# Mutating a minibinder against a fungal polysaccharide biosynthesis domain-containing protein

The target is a polysaccharide biosynthesis domain-containing protein from fungi.

Target sequence: MHHAETYFKLISSFDASKLRLTNIDDEILKDFEENFPEIDVLHLDEKHFKTPEAKEKWRVWINKYEKRVNEFNFGSLIRTDARDDYTEQNTMFGVRMQFYAIEIARNKKGLNDAVRKQ

Starting minibinder sequence: MSLESIILLFFFRNFFREFLPDFVYRAIFDDESSDEELTREFWRLFREFRRNNPEEFRRLLREFLR

Predicted starting complex, target first:
């Protein structure tokens, strides 16, 4: 369970656009962008995660990865605003596949640069 | 990385170490009221831990930074 701690240290220290989080990051990113175009990964909106409709959409998407990504549905803290640290006001609960999709997209777009410079 | 962020991540890890690996998944997707209860209880326990254990809080931080 060192993934989030280690990950956060890495994005704080290195160019996050060069990080690989899984062996299939490119596939996850493409699939995420195709299925969740409504989600702004700079600042997450809870309505896209916590409504019954959003939860069902996420459930279906997440379970596609059951045999492809280790720990695919383990619990994870997800930062709501990419520009801020892990705090009670800036986190929500999710699962590993949601964490991967969001952070892969954030890293590709350079959105974690603000955290690196702090 | 702020001090609070480090300890939050450490607390999250230890809080869920004793649960089944998919416990959070089941709370979120199998029962919506369980999601809200889990979130509320987690933050209540975190705040209580910090308030009641200032020396243990600092000890965990030192261990994490080593």

All structures here are computed rather than measured, so read every effect on binding as a prediction.

## 1. Leu9 to Arg

The first variant changes Leu9, in the binder's first helix, to Arg. The starting design, which serves as the current lead, has no reliable placement on the target, so Leu9 has no known partners. The variant is predicted to bind more weakly. Its placement is also uncertain, leaving no contacts to explain the decline.

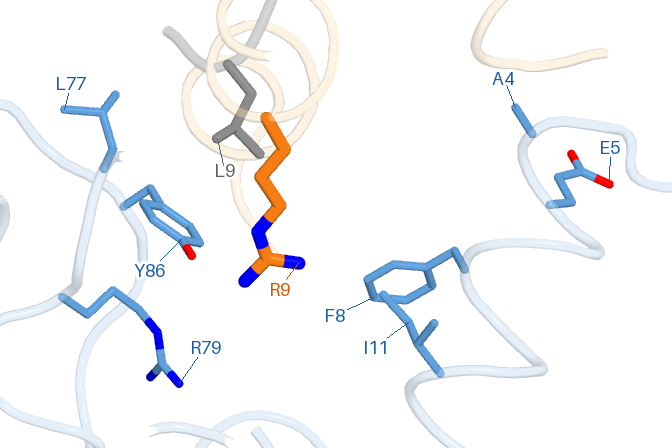
Leu9 to Arg near target Phe8, Leu77 and Tyr86, with the old side chain gray, the new one orange and target residues blue. Here and below, any dashes link polar atoms that lie close in one sampled model; the description keeps to bonds found in a majority of the models.

## 2. Leu8 to Ser, Asp35 to Ser and Phe64 to Val

These mutations fall in the binder's first, third and fourth helices, where no contacts can yet be assigned. Together they give weaker predicted binding. The pose remains unresolved, and no single mutation can be blamed.

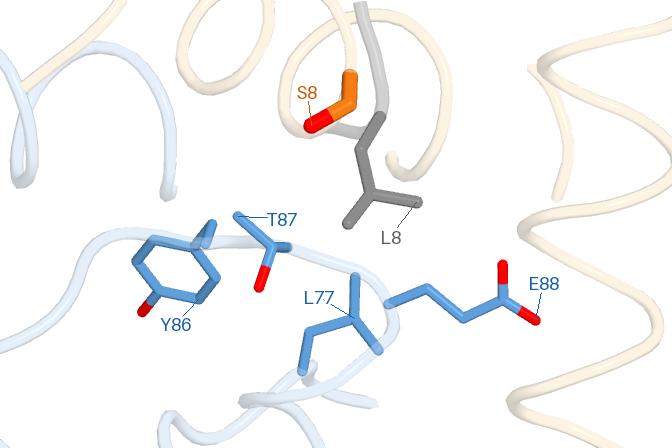
Leu8 to Ser, with target Leu77, Tyr86, Thr87 and Glu88.

## 3. Arg13 to Leu

Binder Arg13, a first-helix residue with no established partners, becomes an uncharged Leu. This variant is predicted to bind more weakly than the current lead. Neither has a dependable pose, so the cause is unclear.

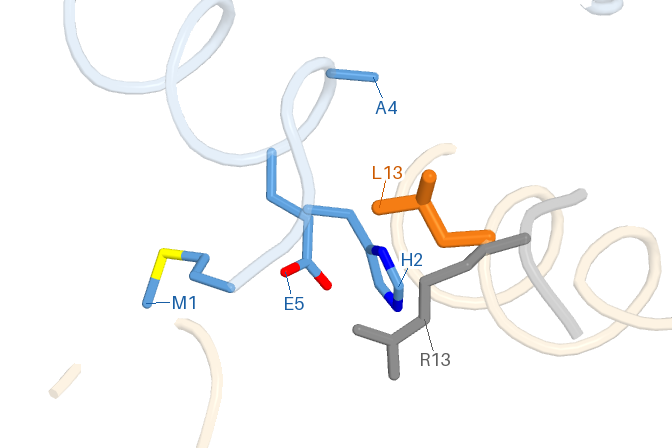
Arg13 to Leu, with target His2, Ala4 and Glu5.

## 4. Thr39 to Tyr

Thr39, in the binder's third helix, also has no assignable contacts. With Tyr in its place, the design is predicted to bind more tightly and becomes the current lead.

A defined pose now emerges. Tyr39 rests against target Thr91, Met92 and Phe93, and hydrogen bonds to Thr91 and to the backbone at Glu88 and Thr91. Tyr probably suits this site because its ring covers nonpolar surface while its hydroxyl reaches polar groups too distant for Thr.

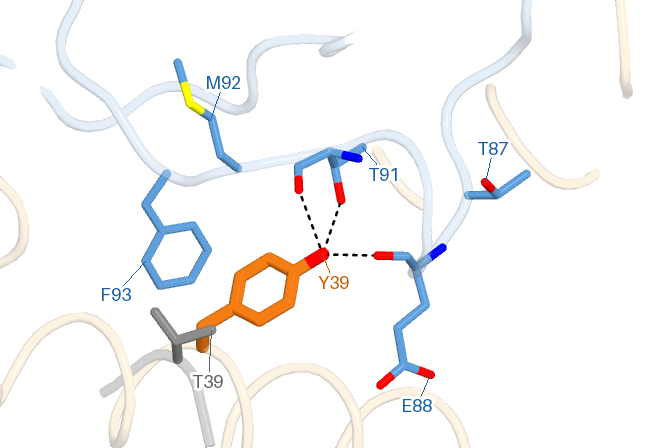
Thr39 to Tyr, with target Glu88, Thr91, Met92 and Phe93.

## 5. Trp43 to His

One turn along the same helix, binder Trp43 lies against target Thr87 and Glu88. Changing it to His makes predicted binding much weaker, and the defined pose is lost. The smaller, more polar ring probably cannot replace the broad face of Trp.

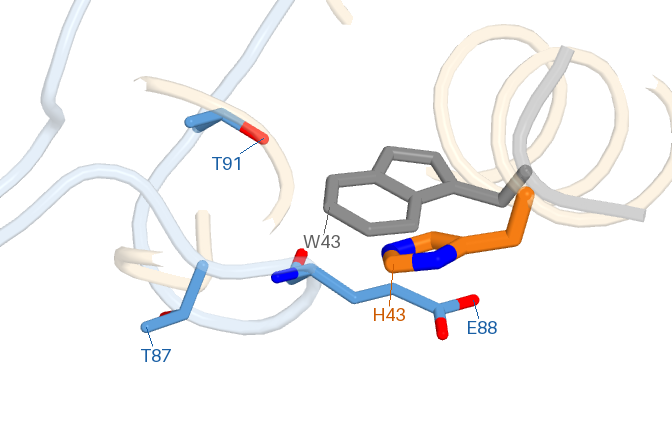
Trp43 to His near target Thr87, Glu88 and Thr91, with the variant superimposed on the earlier design's pose.

## 6. Phe10 to Trp, Arg13 to Phe and Glu32 to Ala

In the binder's first helix, Phe10 only grazes target Glu5, while Arg13 forms a salt bridge with Glu5 and both touches and hydrogen bonds to target His3. Binder Glu32, in a loop, has no consistent partner.

The variant is predicted to bind far more weakly and cannot be placed reliably. Phe can supply neither of Arg13's polar interactions, a plausible cause, though the other mutations may contribute.

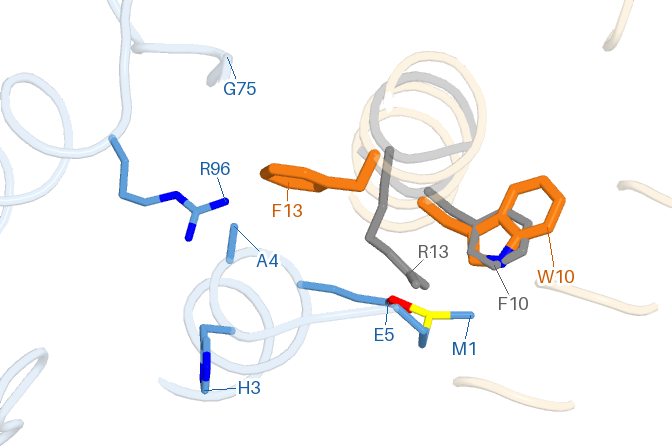
Arg13 to Phe and Phe10 to Trp, with target His3, Ala4 and Glu5.

## 7. Leu9 to Glu, Ile28 to Val and Trp43 to Val

Binder Leu9 nestles among target Ala4, Glu5, Phe8, Leu77 and Tyr86. Ile28, in the second helix, touches target Lys55, Phe93 and Gly94, with a backbone hydrogen bond to Lys55. Trp43 covers target Thr87 and Glu88.

Predicted binding weakens sharply, and no clear pose survives. Glu would bring a charge into a largely nonpolar site already bordered by an acid, and each Val removes packing surface. Their separate costs are unknown.

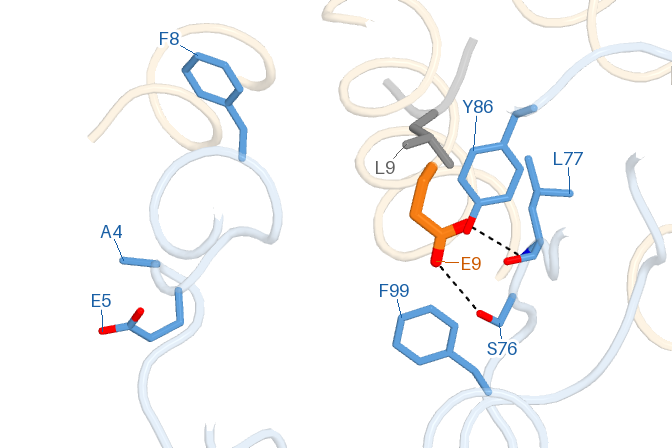
Leu9 to Glu, with target Glu5, Phe8, Leu77 and Tyr86.

## 8. Tyr25 to Met, Phe29 to Met and Leu38 to Lys

In the binder's second helix, Tyr25 hydrogen bonds to target Asn63 and contacts Asn73 and Val95, while Phe29 sits against target Lys55, Trp58, Arg59 and Ile62. Leu38, in the third helix, meets target Phe93.

This combination is predicted to bind much more weakly, with an uncertain pose. Trading rigid rings for flexible chains, losing a hydroxyl and placing a charge beside Phe93 could each play a part.

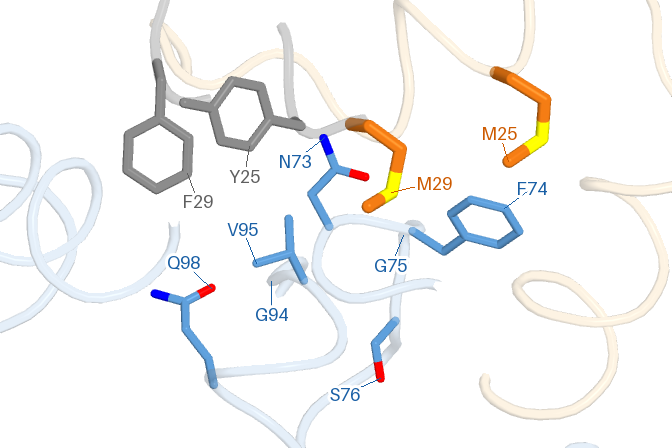
Phe29 to Met and Tyr25 to Met near target Asn73, Gly94 and Val95, with the variant overlaid on the earlier design's pose.

## 9. Leu8 to Val

Binder Leu8 presses against target Leu77 and Tyr86. Shortened to Val, it yields a variant predicted to bind far more tightly, which becomes the current lead.

Val8 only brushes those same residues, so added contact here does not explain the gain. A smaller hydrophobic side chain may let the helix settle more comfortably. Ser, smaller still, was tested only alongside other mutations and before a pose emerged, so it offers no clean comparison.

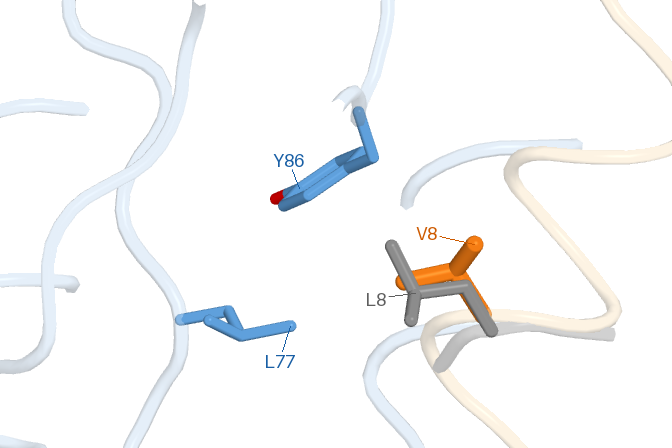
Leu8 to Val, with target Leu77 and Tyr86.

## 10. Glu18 to Arg, Glu32 to Asp and Phe57 to Tyr

Binder Glu18 and Phe57, in the first and fourth helices, make no lasting contact with the target, and loop residue Glu32 just skims target Pro52. The variant is predicted to bind more tightly, and all three mutations pass into the current lead.

None of the new side chains engages the target consistently. The benefit may come through the binder's fold or overall charge, and it cannot be credited to any one mutation.

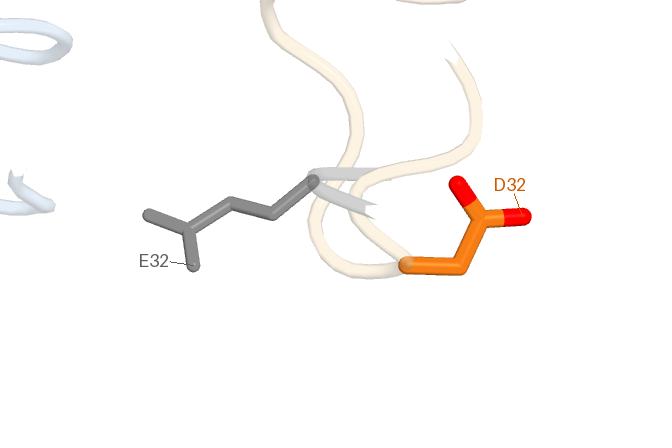
Glu32 to Asp, with the old binder overlaid on the new pose and no target residue near enough to show.

## 11. Pro21 to Phe, Phe42 to Ile and Trp43 to Gln

Binder Pro21, in a loop, touches target Phe74. In the third helix, Phe42 contacts target Leu77 and Phe93, and Trp43 meets target Thr87 and Glu88.

Much weaker binding is predicted, and the pose dissolves. Every replacement of Trp43 so far has accompanied such a loss, though only His was tested alone. Removing Pro's rigidity or Phe42's ring could add to the damage.

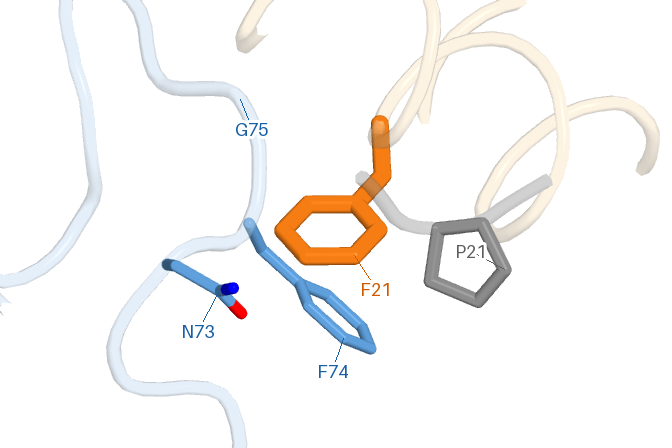
Pro21 to Phe, with target Asn73, Phe74 and Gly75.

## 12. Phe19 to Arg

Phe19 occupies the loop after the binder's first helix and has no regular target partner. The Arg variant is predicted to bind more weakly. Arg19 finds no partner either, so the contacts give no explanation; the ring may help support the binder's own fold.

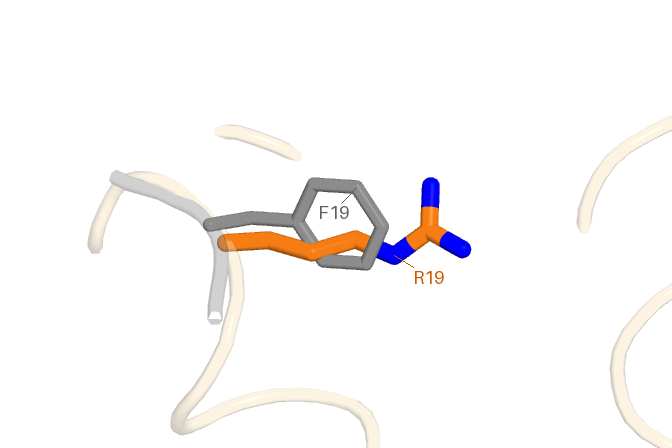
Phe19 to Arg, with no target residue close enough to draw.

## 13. Glu36 to Arg

This mutation reverses the charge of Glu36, a third-helix binder residue without a stable target contact. Predicted binding becomes far weaker.

Arg36 also stays clear of the target. Elsewhere, binder Ile28 gains contact with target Lys55, and binder Asp35 gains a salt bridge with target Lys50. Those additions do not account for the loss, and they show that new contacts need not mean a better design.

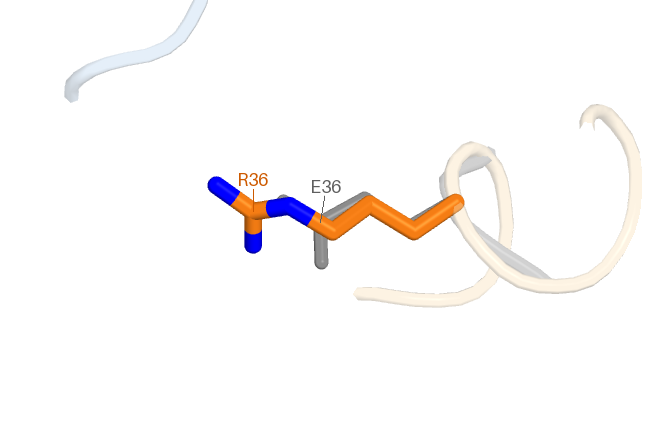
Glu36 to Arg, with no target residue within drawing range.

## 14. Arg58 to Glu

Arg58, in the binder's fourth helix, has no persistent contact with the target. With Glu there, the design is predicted to bind much more weakly. Glu58 makes no such contact either, leaving the result unexplained, although a charge reversal can disturb interactions within the binder.

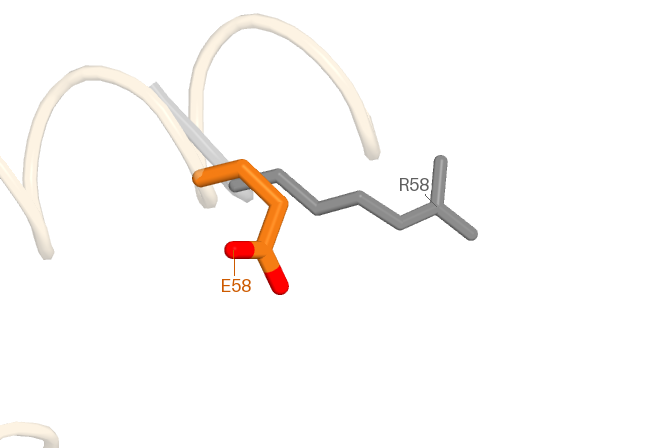
Arg58 to Glu, with no target residue nearby to display.

## 15. Phe12 to Ala

From the first helix, binder Phe12 spreads over target Gly75, Ser76, Leu77 and Phe93. Trimming it to Ala weakens predicted binding.

Ala12 reaches only Leu77. Binder Phe16 picks up Gly75 and Ser76, while binder Ile28 loses touch with Phe93. The neighboring ring seems to compensate only partly, suggesting that this patch needs a large side chain at position 12.

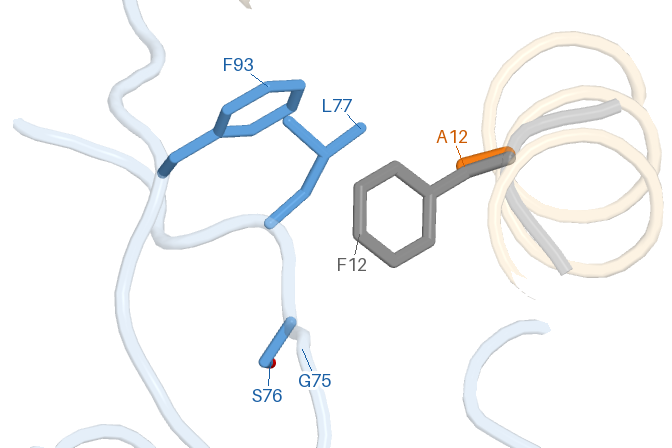
Phe12 to Ala, with target Gly75, Ser76, Leu77 and Phe93.

## 16. Leu9 to Asn

Binder Leu9, surrounded by target Ala4, Glu5, Phe8, Leu77 and Tyr86, becomes the similarly sized but polar Asn. The variant is predicted to bind more weakly.

Asn9 retains only Phe8 and Tyr86. The binder's N-terminus also shifts: Met1 finds new contacts with target Ile11 and Arg79, while binder Ser2 loses its packing against target Asp85 and binder Ser5 against target Phe8. Together with the Arg and Glu variants, this suggests that the site prefers a hydrophobic residue.

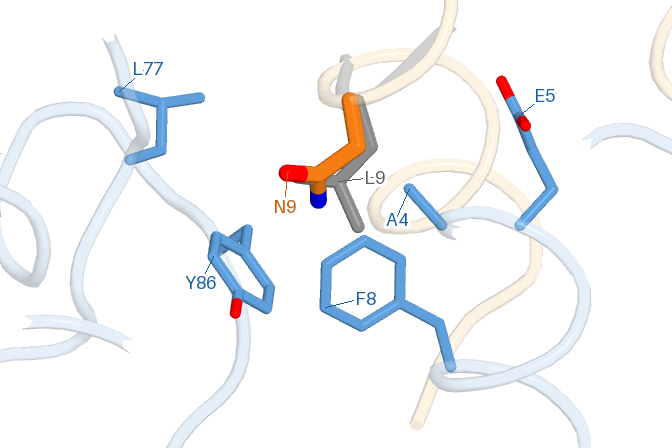
Leu9 to Asn, with target Ala4, Glu5, Phe8, Leu77 and Tyr86.

## 17. Asn53 to Glu

Asn53 lies in a binder loop without a sustained target contact. The Glu variant is predicted to bind about as tightly as the current lead, which stays in place. Glu53 likewise has no partner, consistent with an exposed position that tolerates a charge.

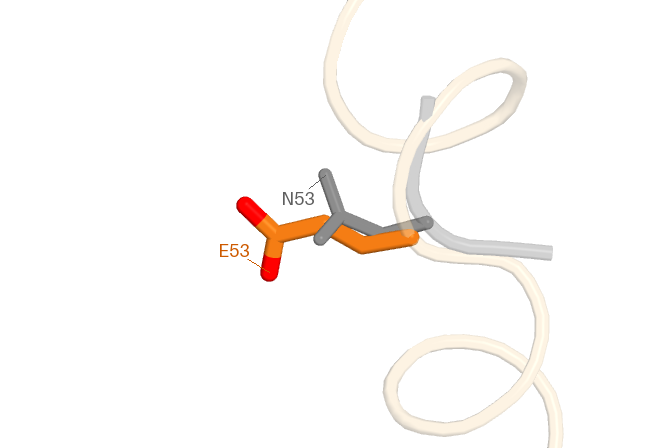
Asn53 to Glu, with no target residue close enough to appear.

## 18. Ser2 to Tyr, Arg13 to Leu and Ile28 to Leu

Near the binder's N-terminus, Ser2 touches target Asp85 and forms a backbone hydrogen bond with it. Arg13 engages target His3 and Glu5, and Ile28 contacts target Phe93 and Gly94, with a backbone hydrogen bond to Lys55.

The predicted result is far weaker binding. Tyr2 leaves Asp85 for target Phe8, Leu13 merely grazes target Ala4, and binder Met1 loses its hold on target Phe8, Ser12 and Val115. Leu28 preserves the old contacts, so positions 2 and 13 are the likelier causes, though neither is isolated here.

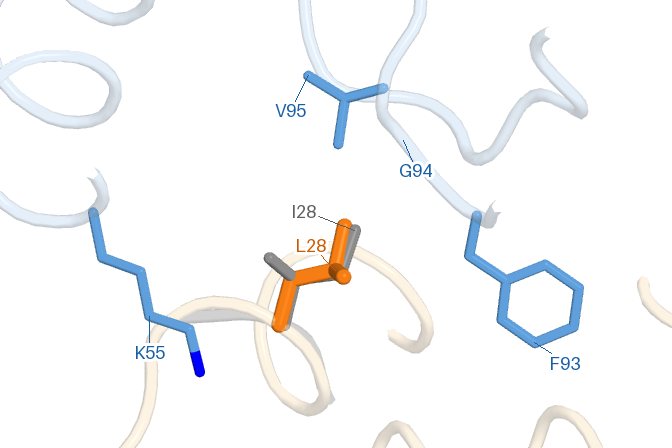
Ile28 to Leu, with target Lys55, Phe93, Gly94 and Val95.

## The final design

The best design is variant 10, carrying Leu8 to Val, Glu18 to Arg, Glu32 to Asp, Thr39 to Tyr and Phe57 to Tyr. It is predicted to bind far more tightly than the starting design, through a confidently modeled interface.

Final sequence: MSLESIIVLFFFRNFFRRFLPDFVYRAIFDDDSSDEELYREFWRLFREFRRNNPEEYRRLLREFLR

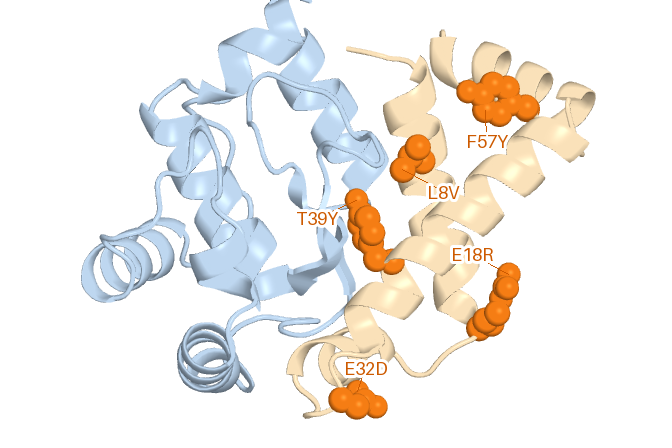
The whole final complex, with the target pale blue, the binder pale orange and side chains that differ from the start as orange spheres.

## What this target wants from a binder

The predictions favor hydrophobic coverage of the target's strands around Leu77 and Phe93, supplied by binder Phe12, Phe16, Val24, Ile28, Leu38 and Phe42. They also favor Leu at binder position 9, beside target Phe8 and Tyr86, and the smaller Val at position 8. Position 39 suits Tyr, which packs and hydrogen bonds around target Thr91, while position 43 suits the broad Trp ring against Thr87 and Glu88. Binder Tyr25 and Phe29 extend the interface toward target Asn63 and Trp58, though neither was tested alone.

Polar interactions complete the modeled interface. Binder Arg13 pairs with target His3 and Glu5, while binder Asp35 and Arg47 form salt bridges with target Lys55 and Glu88, respectively.

The predictions argue against polar residues at binder position 9, hydrophobic replacements for Arg13, and shrinking Phe12 or Trp43. They also disfavor Arg at positions 19 and 36 and Glu at 58, so a residue that does not touch the target is not necessarily free to change.